# Learning a Nanobody Interface on 7,8-Dihydroneopterin Aldolase

The target is 7,8-dihydroneopterin aldolase from Alteromonadaceae.

Target sequence, numbered from its first residue: MTSPIAHSDRVLIRNLQLDVLIGVYDFERLAPQRVIFEVDLHTDCRPAGLSDNVVDAVNYAQVTDVITKISVASEYQLLEALAEDVATQVLAQFSTVSCIDITIHKPDIMPNDVKVAIAISRTRAAQY

Starting nanobody (the binder), also numbered straight along the chain rather than by an antibody scheme: QVQLQESGGGLEQAGDSLRLSCAASGLTSNIIVAGWFRQAPGKEREFVAYIYWSSGRTYYTNSVKGRFTISRDNAKNTVYLQMNSLKPEDTAVYYCARIVDGKDSFSWEDGAYWGQGTQVTVSS

This is the structural model for those sequences.
């Protein structure tokens, strides 16, 4: 029987650079721009750690592929809308992910090298 | 008064190179993006290339990828279009444009400063 102490294990995706059609400016609708994803997938890593079997892990390559396919096919204006769509689909497709934290950067848009990003967190609702 | 001045247009033969320049005067706002557009006779103006001023990241329409290069010189407040391997289909009036912060519109048409255009003609 495991301890009642809550786990904070995560699978991390960092520096996922994609070219995405995003934003409200006319130039942003003409061509994709670079965005950078940082994603935390909250999951219990102990089963994979004990078995050393990939079937017991969150497959971060498959998660990355899902994020890529959603993002490069999308035409959202707002980063918040893209992030919401990604969160919804990842939680739906990866049942062992209990929470997803997503940060999306638009590194090129602001003058004077100002960096802007949005960050959201979405938790799978408890089932009864 | 903000003014954009294109230069470097002319008559070239297919396969030749040409460099366009666009210098700005009177511009006090921070530049978000600078771009080049072109308009051939009887056609709508089309996007050619743009550059994010801060990062230097560039984007091109498919028909010019690998042949044209947009760049900028921040110190001279100038944007360039290097046009290599010219084709007769590149014949057009070339316009530079800039979007700056603090404008009320997000569009090139209403929210940008435009140059007067420079003719590029490519003969076969």
């Amino acid at each position: 029987m495991t301890s009642p102490i809550a786990h904070s294990d995560r699978v991390l995706i960092r520096n996922l650079q994609l070219d995405v059609l995003i934003g409200v400016y006319d130039f942003e609708r003409l061509a994709p721009q670079r965005v950078i994803f940082e994603v935390d997938l909250h999951t219990d890593c102990r089963p994979a750690g004990l078995s050393d079997n990939v079937v017991d892990a969150v497959n971060y390559a498959q998660v990355t592929d899902v994020i890529t396919k959603i993002s490069v096919a999308s035409e959202y204006q707002l980063l918040e809308a893209l992030a919401e769509d990604v969160a919804t689909q990842v939680l739906a497709q990866f049942s062992t992910v209990s929470c997803i934290d997503i940060t999306i950067h638009k590194p090129d848009i602001m003058p004077n090298d100002v960096k802007v990003a949005i960050a959201i967190s979405r938790t799978r609702a408890a089932q009864y | 008064q903000v003014q954009l001045q294109e230069s470097g247009g002319g008559l070239e033969q297919a396969g030749d190179s040409l460099r366009l320049s666009c210098a700005a005067s009177g511009l006090t706002s921070n530049i978000i993006v600078a771009g080049w557009f072109r308009q051939a006779p009887g056609k709508e103006r089309e996007f050619v290339a743009y550059i994010y001023w801060s990062s230097g990241r560039t984007y091109y329409t498919n028909s010019v990828k690998g042949r044209f290069t947009i760049s900028r010189d921040n110190a001279k407040n100038t944007v360039y279009l290097q046009m290599n391997s010219l084709k007769p289909e590149d014949t057009a009036v070339y316009y530079c444009a800039r979007i700056v912060d603090g404008k009320d519109s997000f569009s090139w048409e209403d929210g940008a400063y435009w140059g007067q255009g420079t003719q590029v003609t490519v003969s076969s």

The structures and binding outcomes here are computed, not measured, so experiments might show something different.

## CDR2 beside D19, P32 and R34

Q: In the first variant, the binder's R57, in CDR2, becomes tyrosine (R57Y). The arginine forms salt bridges with the target's D19 and D108 and lies against R34 and D108, though its positive charge is also close to that of R34. Is there any binding benefit from R57Y over the reference, the best design so far?

A: No benefit and no harm, by prediction; the reference stays. Y57 keeps a hydrogen bond to D19 and still rests on R34 and D108. Tyrosine gives up the attraction to the two acids but also the repulsion from R34, and these may roughly cancel.

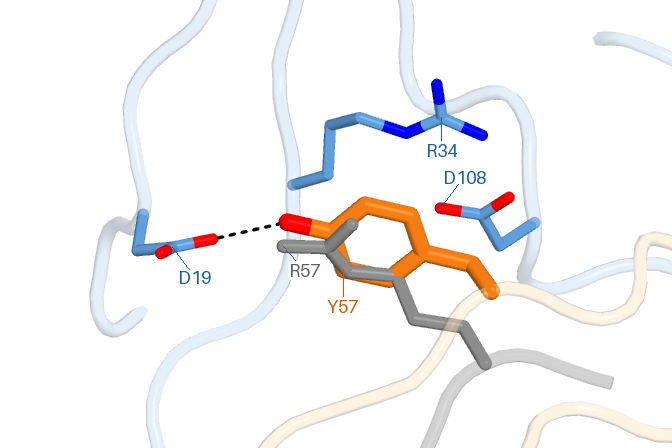
The R57Y mutation, with the old side chain in gray, the new one in orange and the target's D19, R34 and D108 in blue. In every panel, a dashed line is a polar contact in that particular model; only those that persist from model to model count as bonds in the text.

Q: The next variant joins CDR2 to CDR3 with Y59L/F106I. The binder's Y59 lies on the target's A31 and P32 and hydrogen-bonds to the backbone of P32 and R34. Its F106 covers V24 and Y25 and shares a backbone-to-backbone hydrogen bond with D26. Does Y59L/F106I improve binding, or is it a liability?

A: It's a large liability, according to the model, and the reference stays. No reliable modelled pose comes with it, so there are no new contacts to read. Both mutations remove an aromatic ring, but the pair alone can't show which loss matters.

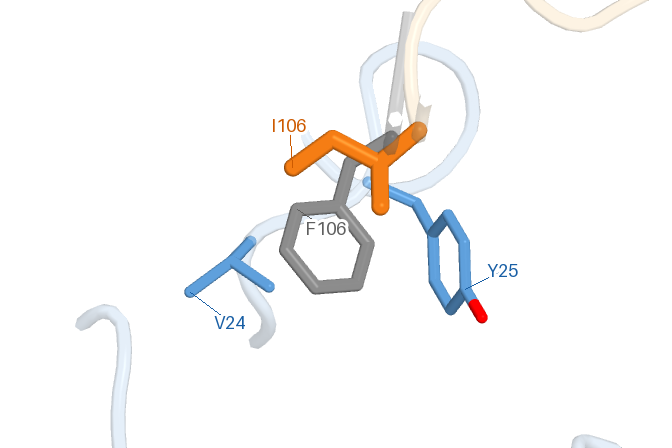
The F106I mutation beside the target's V24 and Y25.

## CDR1 over F27 and P111

Q: The binder's N30, in CDR1, sits against the target's P111. The variant N30Y puts a much larger aromatic side chain there. Is binding to the target worse or better with N30Y?

A: Worse, by prediction, so the reference keeps its asparagine. The model gives no dependable placement for Y30. The extra bulk may fit poorly in this spot, but that is only an inference from size.

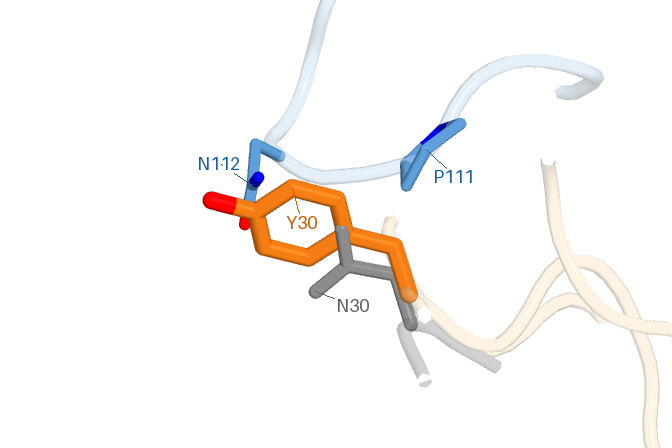
The N30Y mutation near the target's P111 and N112.

Q: V33P/S55T changes CDR1 and CDR2 together. The binder's V33 rests on the target's F27, while its S55 hydrogen-bonds to D108 and lies against it. Is there any binding benefit from V33P/S55T?

A: None is predicted; the pair is a liability, and the reference is unchanged. The new contacts can't be read with confidence. Proline stiffens the backbone and might disturb CDR1, whereas threonine keeps serine's hydroxyl and adds a methyl group. Still, the two effects aren't separated.

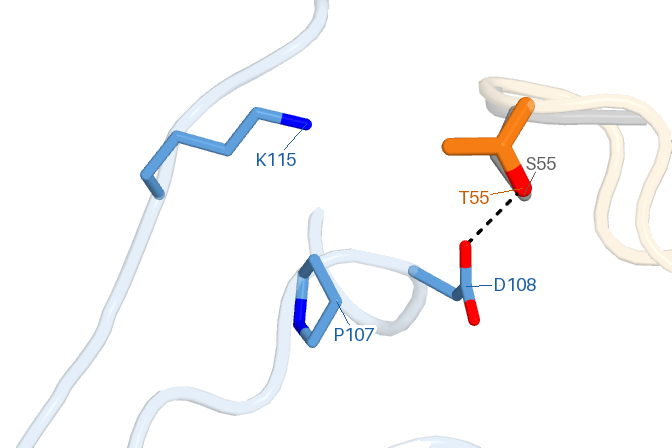
The S55T mutation near the target's P107, D108 and K115.

## CDR3 and the outer edge of CDR2

Q: In CDR3, S105D/F106H alters two neighbors. The binder's S105 only grazes the target's Y25. F106 covers V24 and Y25, and its backbone bonds to that of D26. Does S105D/F106H improve binding, or is it a liability?

A: It's a predicted liability, and the reference stays. Again there is no trustworthy pose to compare. Histidine is more polar than phenylalanine, which may suit V24 and Y25 less well, but the added aspartate could also contribute.

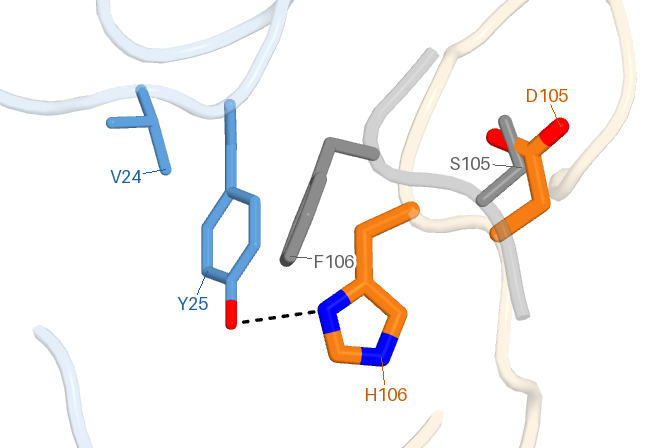
The S105D and F106H mutations near the target's V24 and Y25.

Q: The binder's T58, in CDR2, has no lasting contact with the target. T58A trims it to a small, nonpolar side chain. Is binding to the target worse or better with T58A?

A: Worse, in the prediction, so threonine stays in the reference. The new pose is uncertain, and the old residue had no contact to lose. The contacts therefore don't explain this result. It is a reminder that a residue away from the target can still matter to the computed outcome.

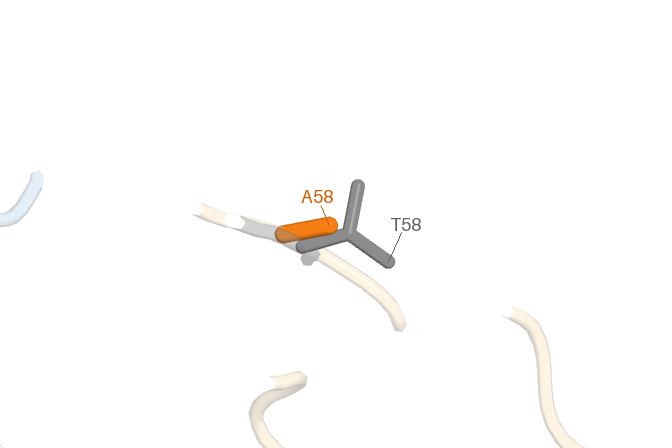
The T58A mutation, with no target residue close enough to be drawn.

Q: D101Q/D104S replaces two acidic residues in CDR3 with neutral, polar ones. The binder's D101 lies against the target's P111, while D104 has no steady contact. Is there any binding benefit from D101Q/D104S?

A: Yes, a predicted benefit, and both mutations are carried into the new reference. Q101 still rests on P111, and S104 still makes no steady contact. Removing negative charge may help near a target surface that includes several aspartates. How much each mutation contributes is unknown.

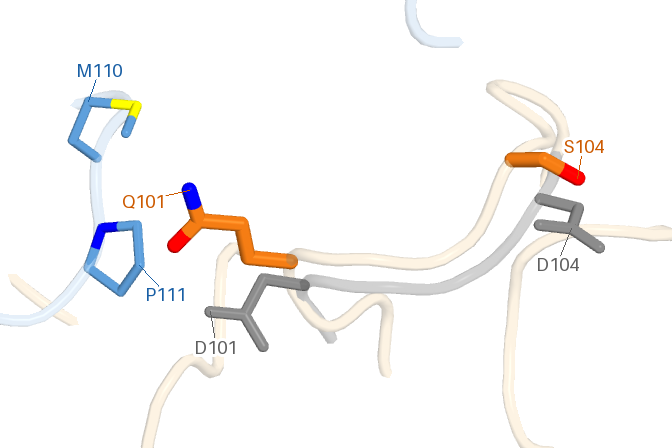
The D101Q and D104S mutations near the target's M110 and P111.

Q: S55R/I99A makes one side chain larger and another smaller. The binder's S55 hydrogen-bonds to the target's D108 and touches it. Its I99, in CDR3, lies on Y25 and F27. Does S55R/I99A improve binding, or is it a liability?

A: It's a liability, the model predicts, and the reference stays. R55 gains a salt bridge with D113, contact with P107 and a hydrogen bond to that residue's backbone, but its charge sits near K115's. A99 touches only F27. Elsewhere, the binder's R57 loses its salt bridge with D108, while Y50 trades L30 for A31, including a hydrogen bond to A31's backbone. The smaller A99 may fill less space beside Y25, but the pair doesn't isolate that effect.

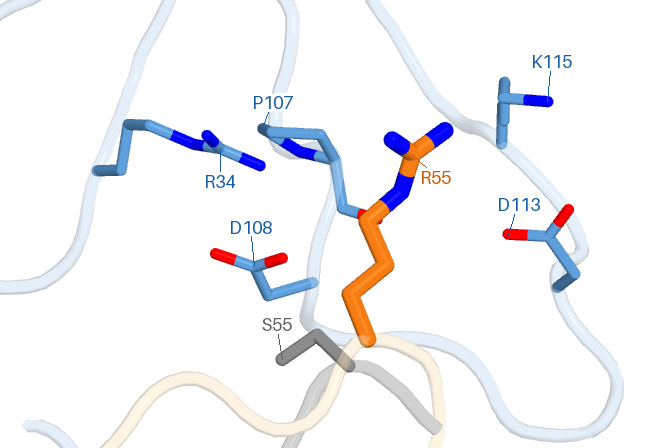
The S55R mutation near the target's R34, P107, D108, D113 and K115.

## The aromatic patch at Y25 and F27

Q: F106L tests the binder's position 106 alone. The phenylalanine covers the target's V24 and Y25, with a backbone-to-backbone hydrogen bond to D26. Leucine is also hydrophobic but has no ring. Is binding to the target worse or better with F106L?

A: Worse, by prediction; the reference keeps F106. L106 retains all of those contacts, although the binder's Y50 no longer touches L30. Since leucine is greasy too, the missing aromatic ring is a plausible reason.

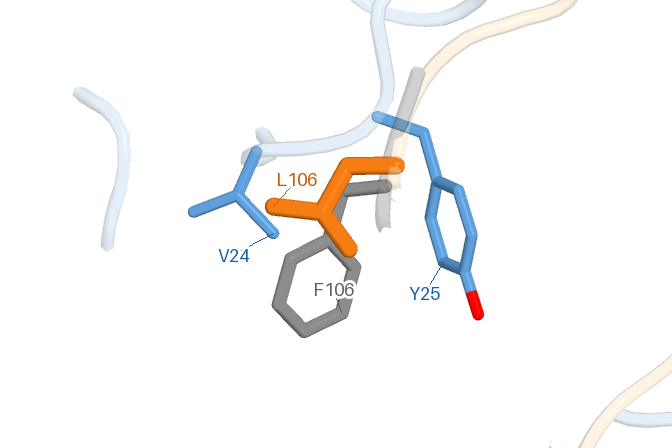
The F106L mutation beside the target's V24 and Y25.

Q: I99F goes the other way, adding a ring in CDR3. The binder's I99 already lies on the target's Y25 and F27. Is there any binding benefit from I99F?

A: Yes, binding is predicted to improve, and F99 joins the reference. It touches the same two residues, Y25 and F27. Both are aromatic, so a flat ring may suit them better than isoleucine's branched chain. The list of contacts is the same, but their quality may not be.

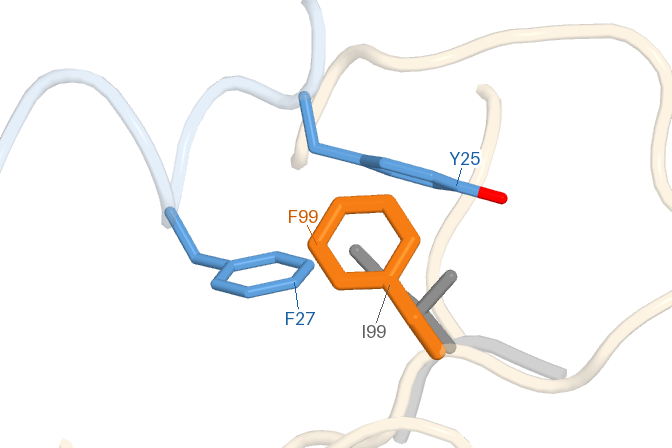
The I99F mutation beside the target's Y25 and F27.

Q: Does the same idea work in CDR1? The binder's I32 touches the target's Y25, F27 and I109, and I32F would give it a larger aromatic side chain. Does I32F improve binding, or is it a liability?

A: Neither; it's predicted to be neutral, and the reference keeps I32. F32 holds the old contacts and adds M110 and P111. The broader reach may come from its larger size, yet it brings no computed gain. More contacts don't always mean a better binder.

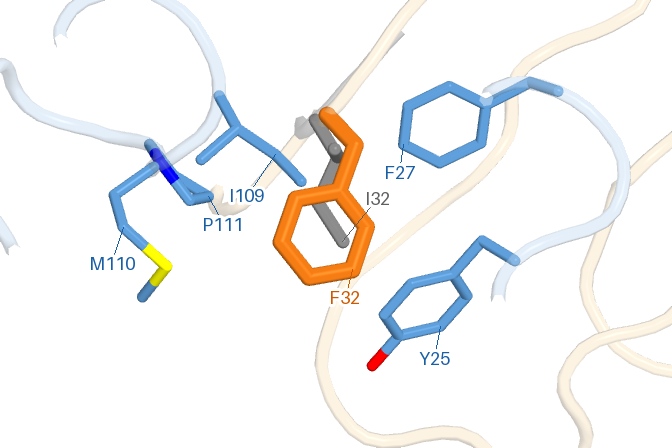
The I32F mutation near the target's Y25, F27, I109, M110 and P111.

## CDR3 between P111 and D26

Q: The binder's Q101, now part of the reference, rests on the target's P111. Q101Y offers a large ring in its place. Is binding to the target worse or better with Q101Y?

A: Worse, the model suggests, so Q101 stays. Y101 reaches M110 as well as P111, but the binder's N30 loses its hydrogen bond to N112. The bulkier side chain may disturb its surroundings enough to outweigh the added contact.

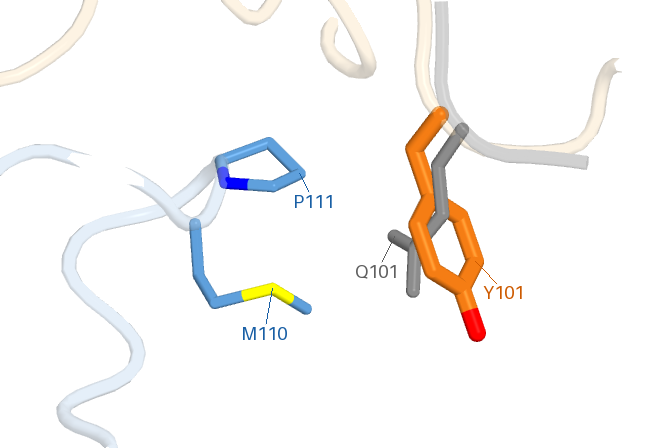
The Q101Y mutation near the target's M110 and P111.

Q: The binder's S107, in CDR3, just brushes the target's D26. S107K places a positive charge near that acid. Is there any binding benefit from S107K?

A: No benefit, no harm, by prediction; the reference stays. K107 lies against D26 and forms a salt bridge with it, and the binder's F37 gains contact with L30. The opposite charges suit each other, but the contacts don't show why this brings no net gain.

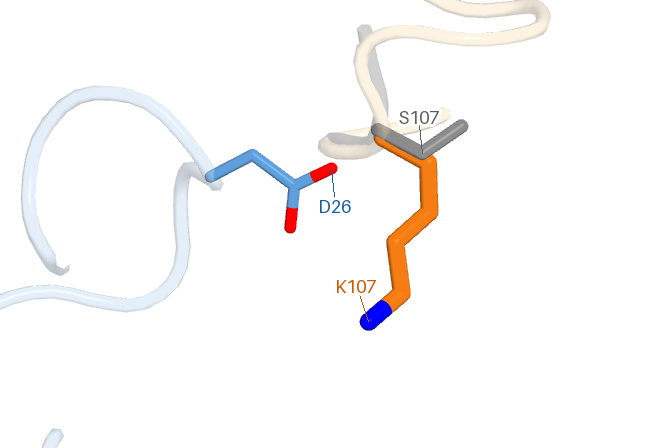
The S107K mutation beside the target's D26.

Q: F106K returns to the spot over V24 and Y25, where the reference has a phenylalanine and a backbone-to-backbone hydrogen bond to D26. Lysine is long, flexible and charged. Does F106K improve binding, or is it a liability?

A: It's a liability in the model's view, and F106 stays. K106 has only a faint contact with D26. Elsewhere, the binder's F37 gains L30, F47 swaps L30 for A31, and Y59 gains a hydrogen bond to D19. N30 loses its hydrogen bond to N112, and Y52 loses I109. A charged side chain is probably a poor replacement for a hydrophobic ring over V24 and Y25.

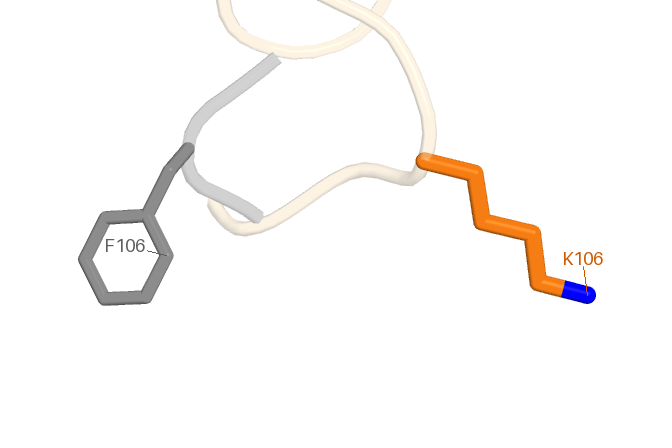
The F106K mutation, with the old binder laid onto the new pose and no target residue close enough to be drawn.

## The A31 edge and the surrounding loops

Q: Y59A tests the other half of the earlier CDR2 and CDR3 pair on its own. In the reference, the binder's Y59 touches the target's A31 and P32 and hydrogen-bonds to P32's backbone. Alanine is far smaller and can't make that side-chain bond. Is binding to the target worse or better with Y59A?

A: Better, by prediction, and A59 enters the reference. It has only slight contact with A31. The binder's F37 gains L30, while Y50 loses L30 and its hydrogen bond to F27's backbone. On balance, the contacts don't explain the gain. The result does show that position 59 can lose its ring without a predicted penalty, which makes F106I the likelier problem in Y59L/F106I, though F106I is never tried alone.

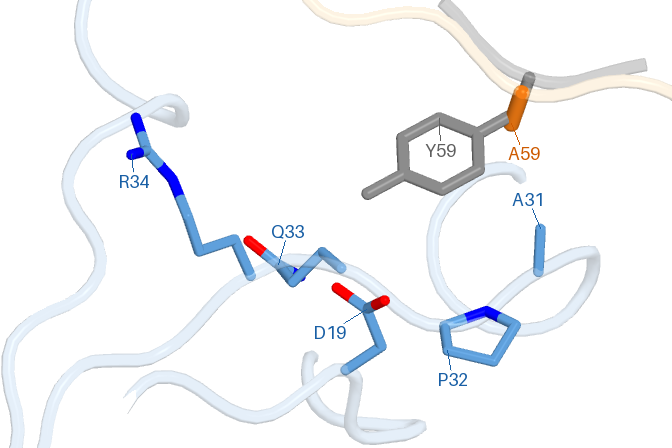
The Y59A mutation near the target's D19, A31, P32, Q33 and R34.

Q: F99I puts isoleucine back at binder position 99, now in a changed background. The reference's F99 lies on the target's Y25 and F27. Is there any binding benefit from F99I?

A: None; it's a predicted liability, so F99 stays. I99 touches the same two residues. The binder's Y50 gains a hydrogen bond to F27's backbone, and E109 no longer sits close to the like-charged D26, but F37 loses L30. As with I99F, the outcome fits a preference for an aromatic ring beside Y25 and F27.

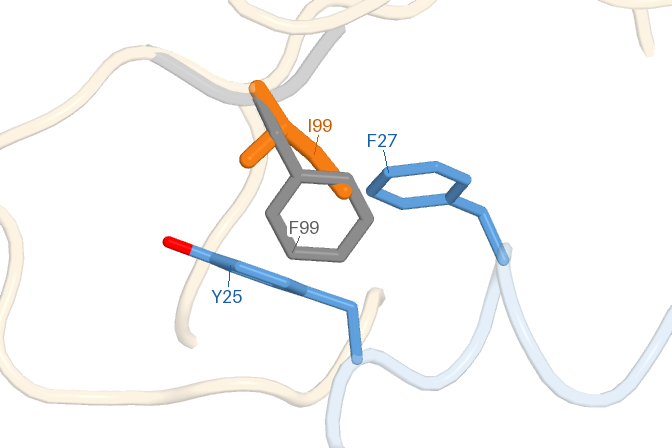
The F99I mutation beside the target's Y25 and F27.

Q: The binder's K103, in CDR3, makes no steady contact with the target. K103R exchanges one positive side chain for another. Does K103R improve binding, or is it a liability?

A: Neither; the prediction is neutral, and the reference keeps K103. R103 has no steady contact either. With the charge preserved and no partner nearby, little change is a reasonable result.

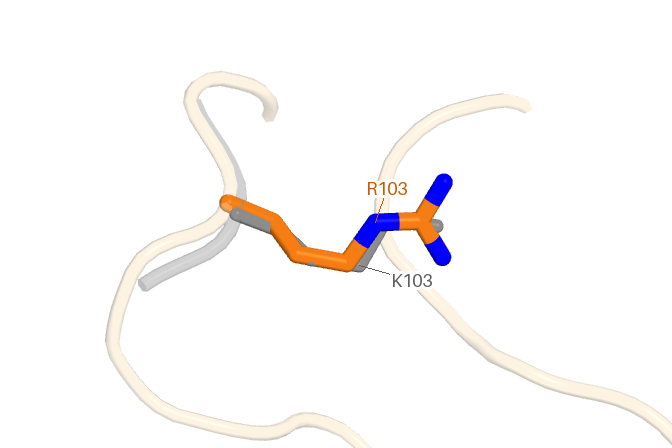
The K103R mutation, with no target residue close enough to be drawn.

Q: V33I adds a little hydrophobic bulk in CDR1, where the binder's V33 rests on the target's F27. Is binding to the target worse or better with V33I?

A: Neither; it's unchanged in the prediction, and V33 stays. I33 still rests on F27, and the binder's Y50 gains a hydrogen bond to F27's backbone. The two side chains are similar in character, which may be why they perform alike.

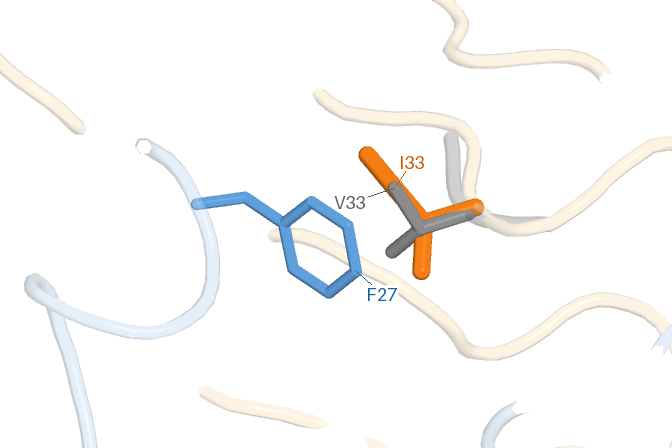
The V33I mutation beside the target's F27.

## The whole interface

The overall best is the reference after Y59A, which carries D101Q/D104S, I99F and Y59A. It is predicted to be far better than the starting design, with a confidently modelled interface.

Final nanobody sequence: QVQLQESGGGLEQAGDSLRLSCAASGLTSNIIVAGWFRQAPGKEREFVAYIYWSSGRTAYTNSVKGRFTISRDNAKNTVYLQMNSLKPEDTAVYYCARFVQGKSSFSWEDGAYWGQGTQVTVSS

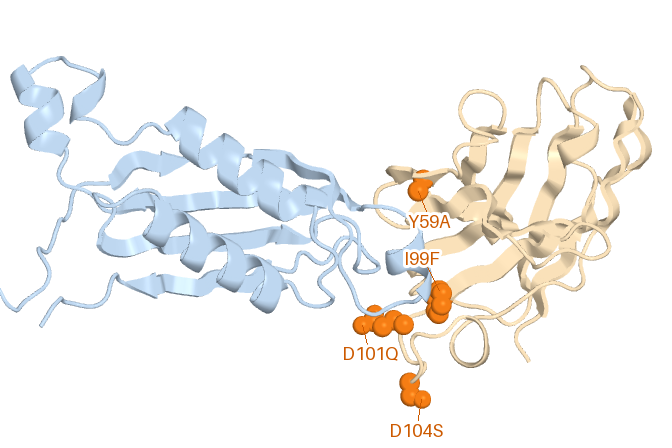
The whole final complex, with the target in pale blue, the binder in pale orange and the side chains that differ from the start shown as orange spheres.

## What this target wants from a binder

The predictions favor a hydrophobic, largely aromatic center. Binder position 99 does best with phenylalanine against the target's Y25 and F27; isoleucine is worse, and alanine fares badly in a pair. Position 106 also favors phenylalanine, over V24 and Y25. Leucine and lysine are each worse there, while isoleucine and histidine appear only in losing pairs.

Around that center, position 32 accepts isoleucine or phenylalanine, and position 33 accepts valine or isoleucine. Proline at 33 is doubtful, since it was tried only alongside S55T. In the final model, the binder's F37 and F47 meet L30, Y50 and Y52 meet F27, and W108 meets D26, F27 and L30. None of these five was mutated, so their importance is inferred from contacts alone.

At the polar edge, S54 and S55 hydrogen-bond to D113's backbone and to D108. Changes at 55 appear only in losing pairs, so keeping serine is the cautious choice. Position 57 accepts arginine or tyrosine near D19 and D108.

Size matters near P111: tyrosine is predicted to hurt at both 30 and 101, where asparagine and glutamine do better. Position 59 favors small alanine over tyrosine, and 58 favors threonine over alanine, but the contacts explain neither. Fewer acidic side chains in CDR3 may help, though D101Q and D104S were never separated. Finally, a new contact or salt bridge is no guarantee: I32F and S107K both gain contacts without any predicted improvement.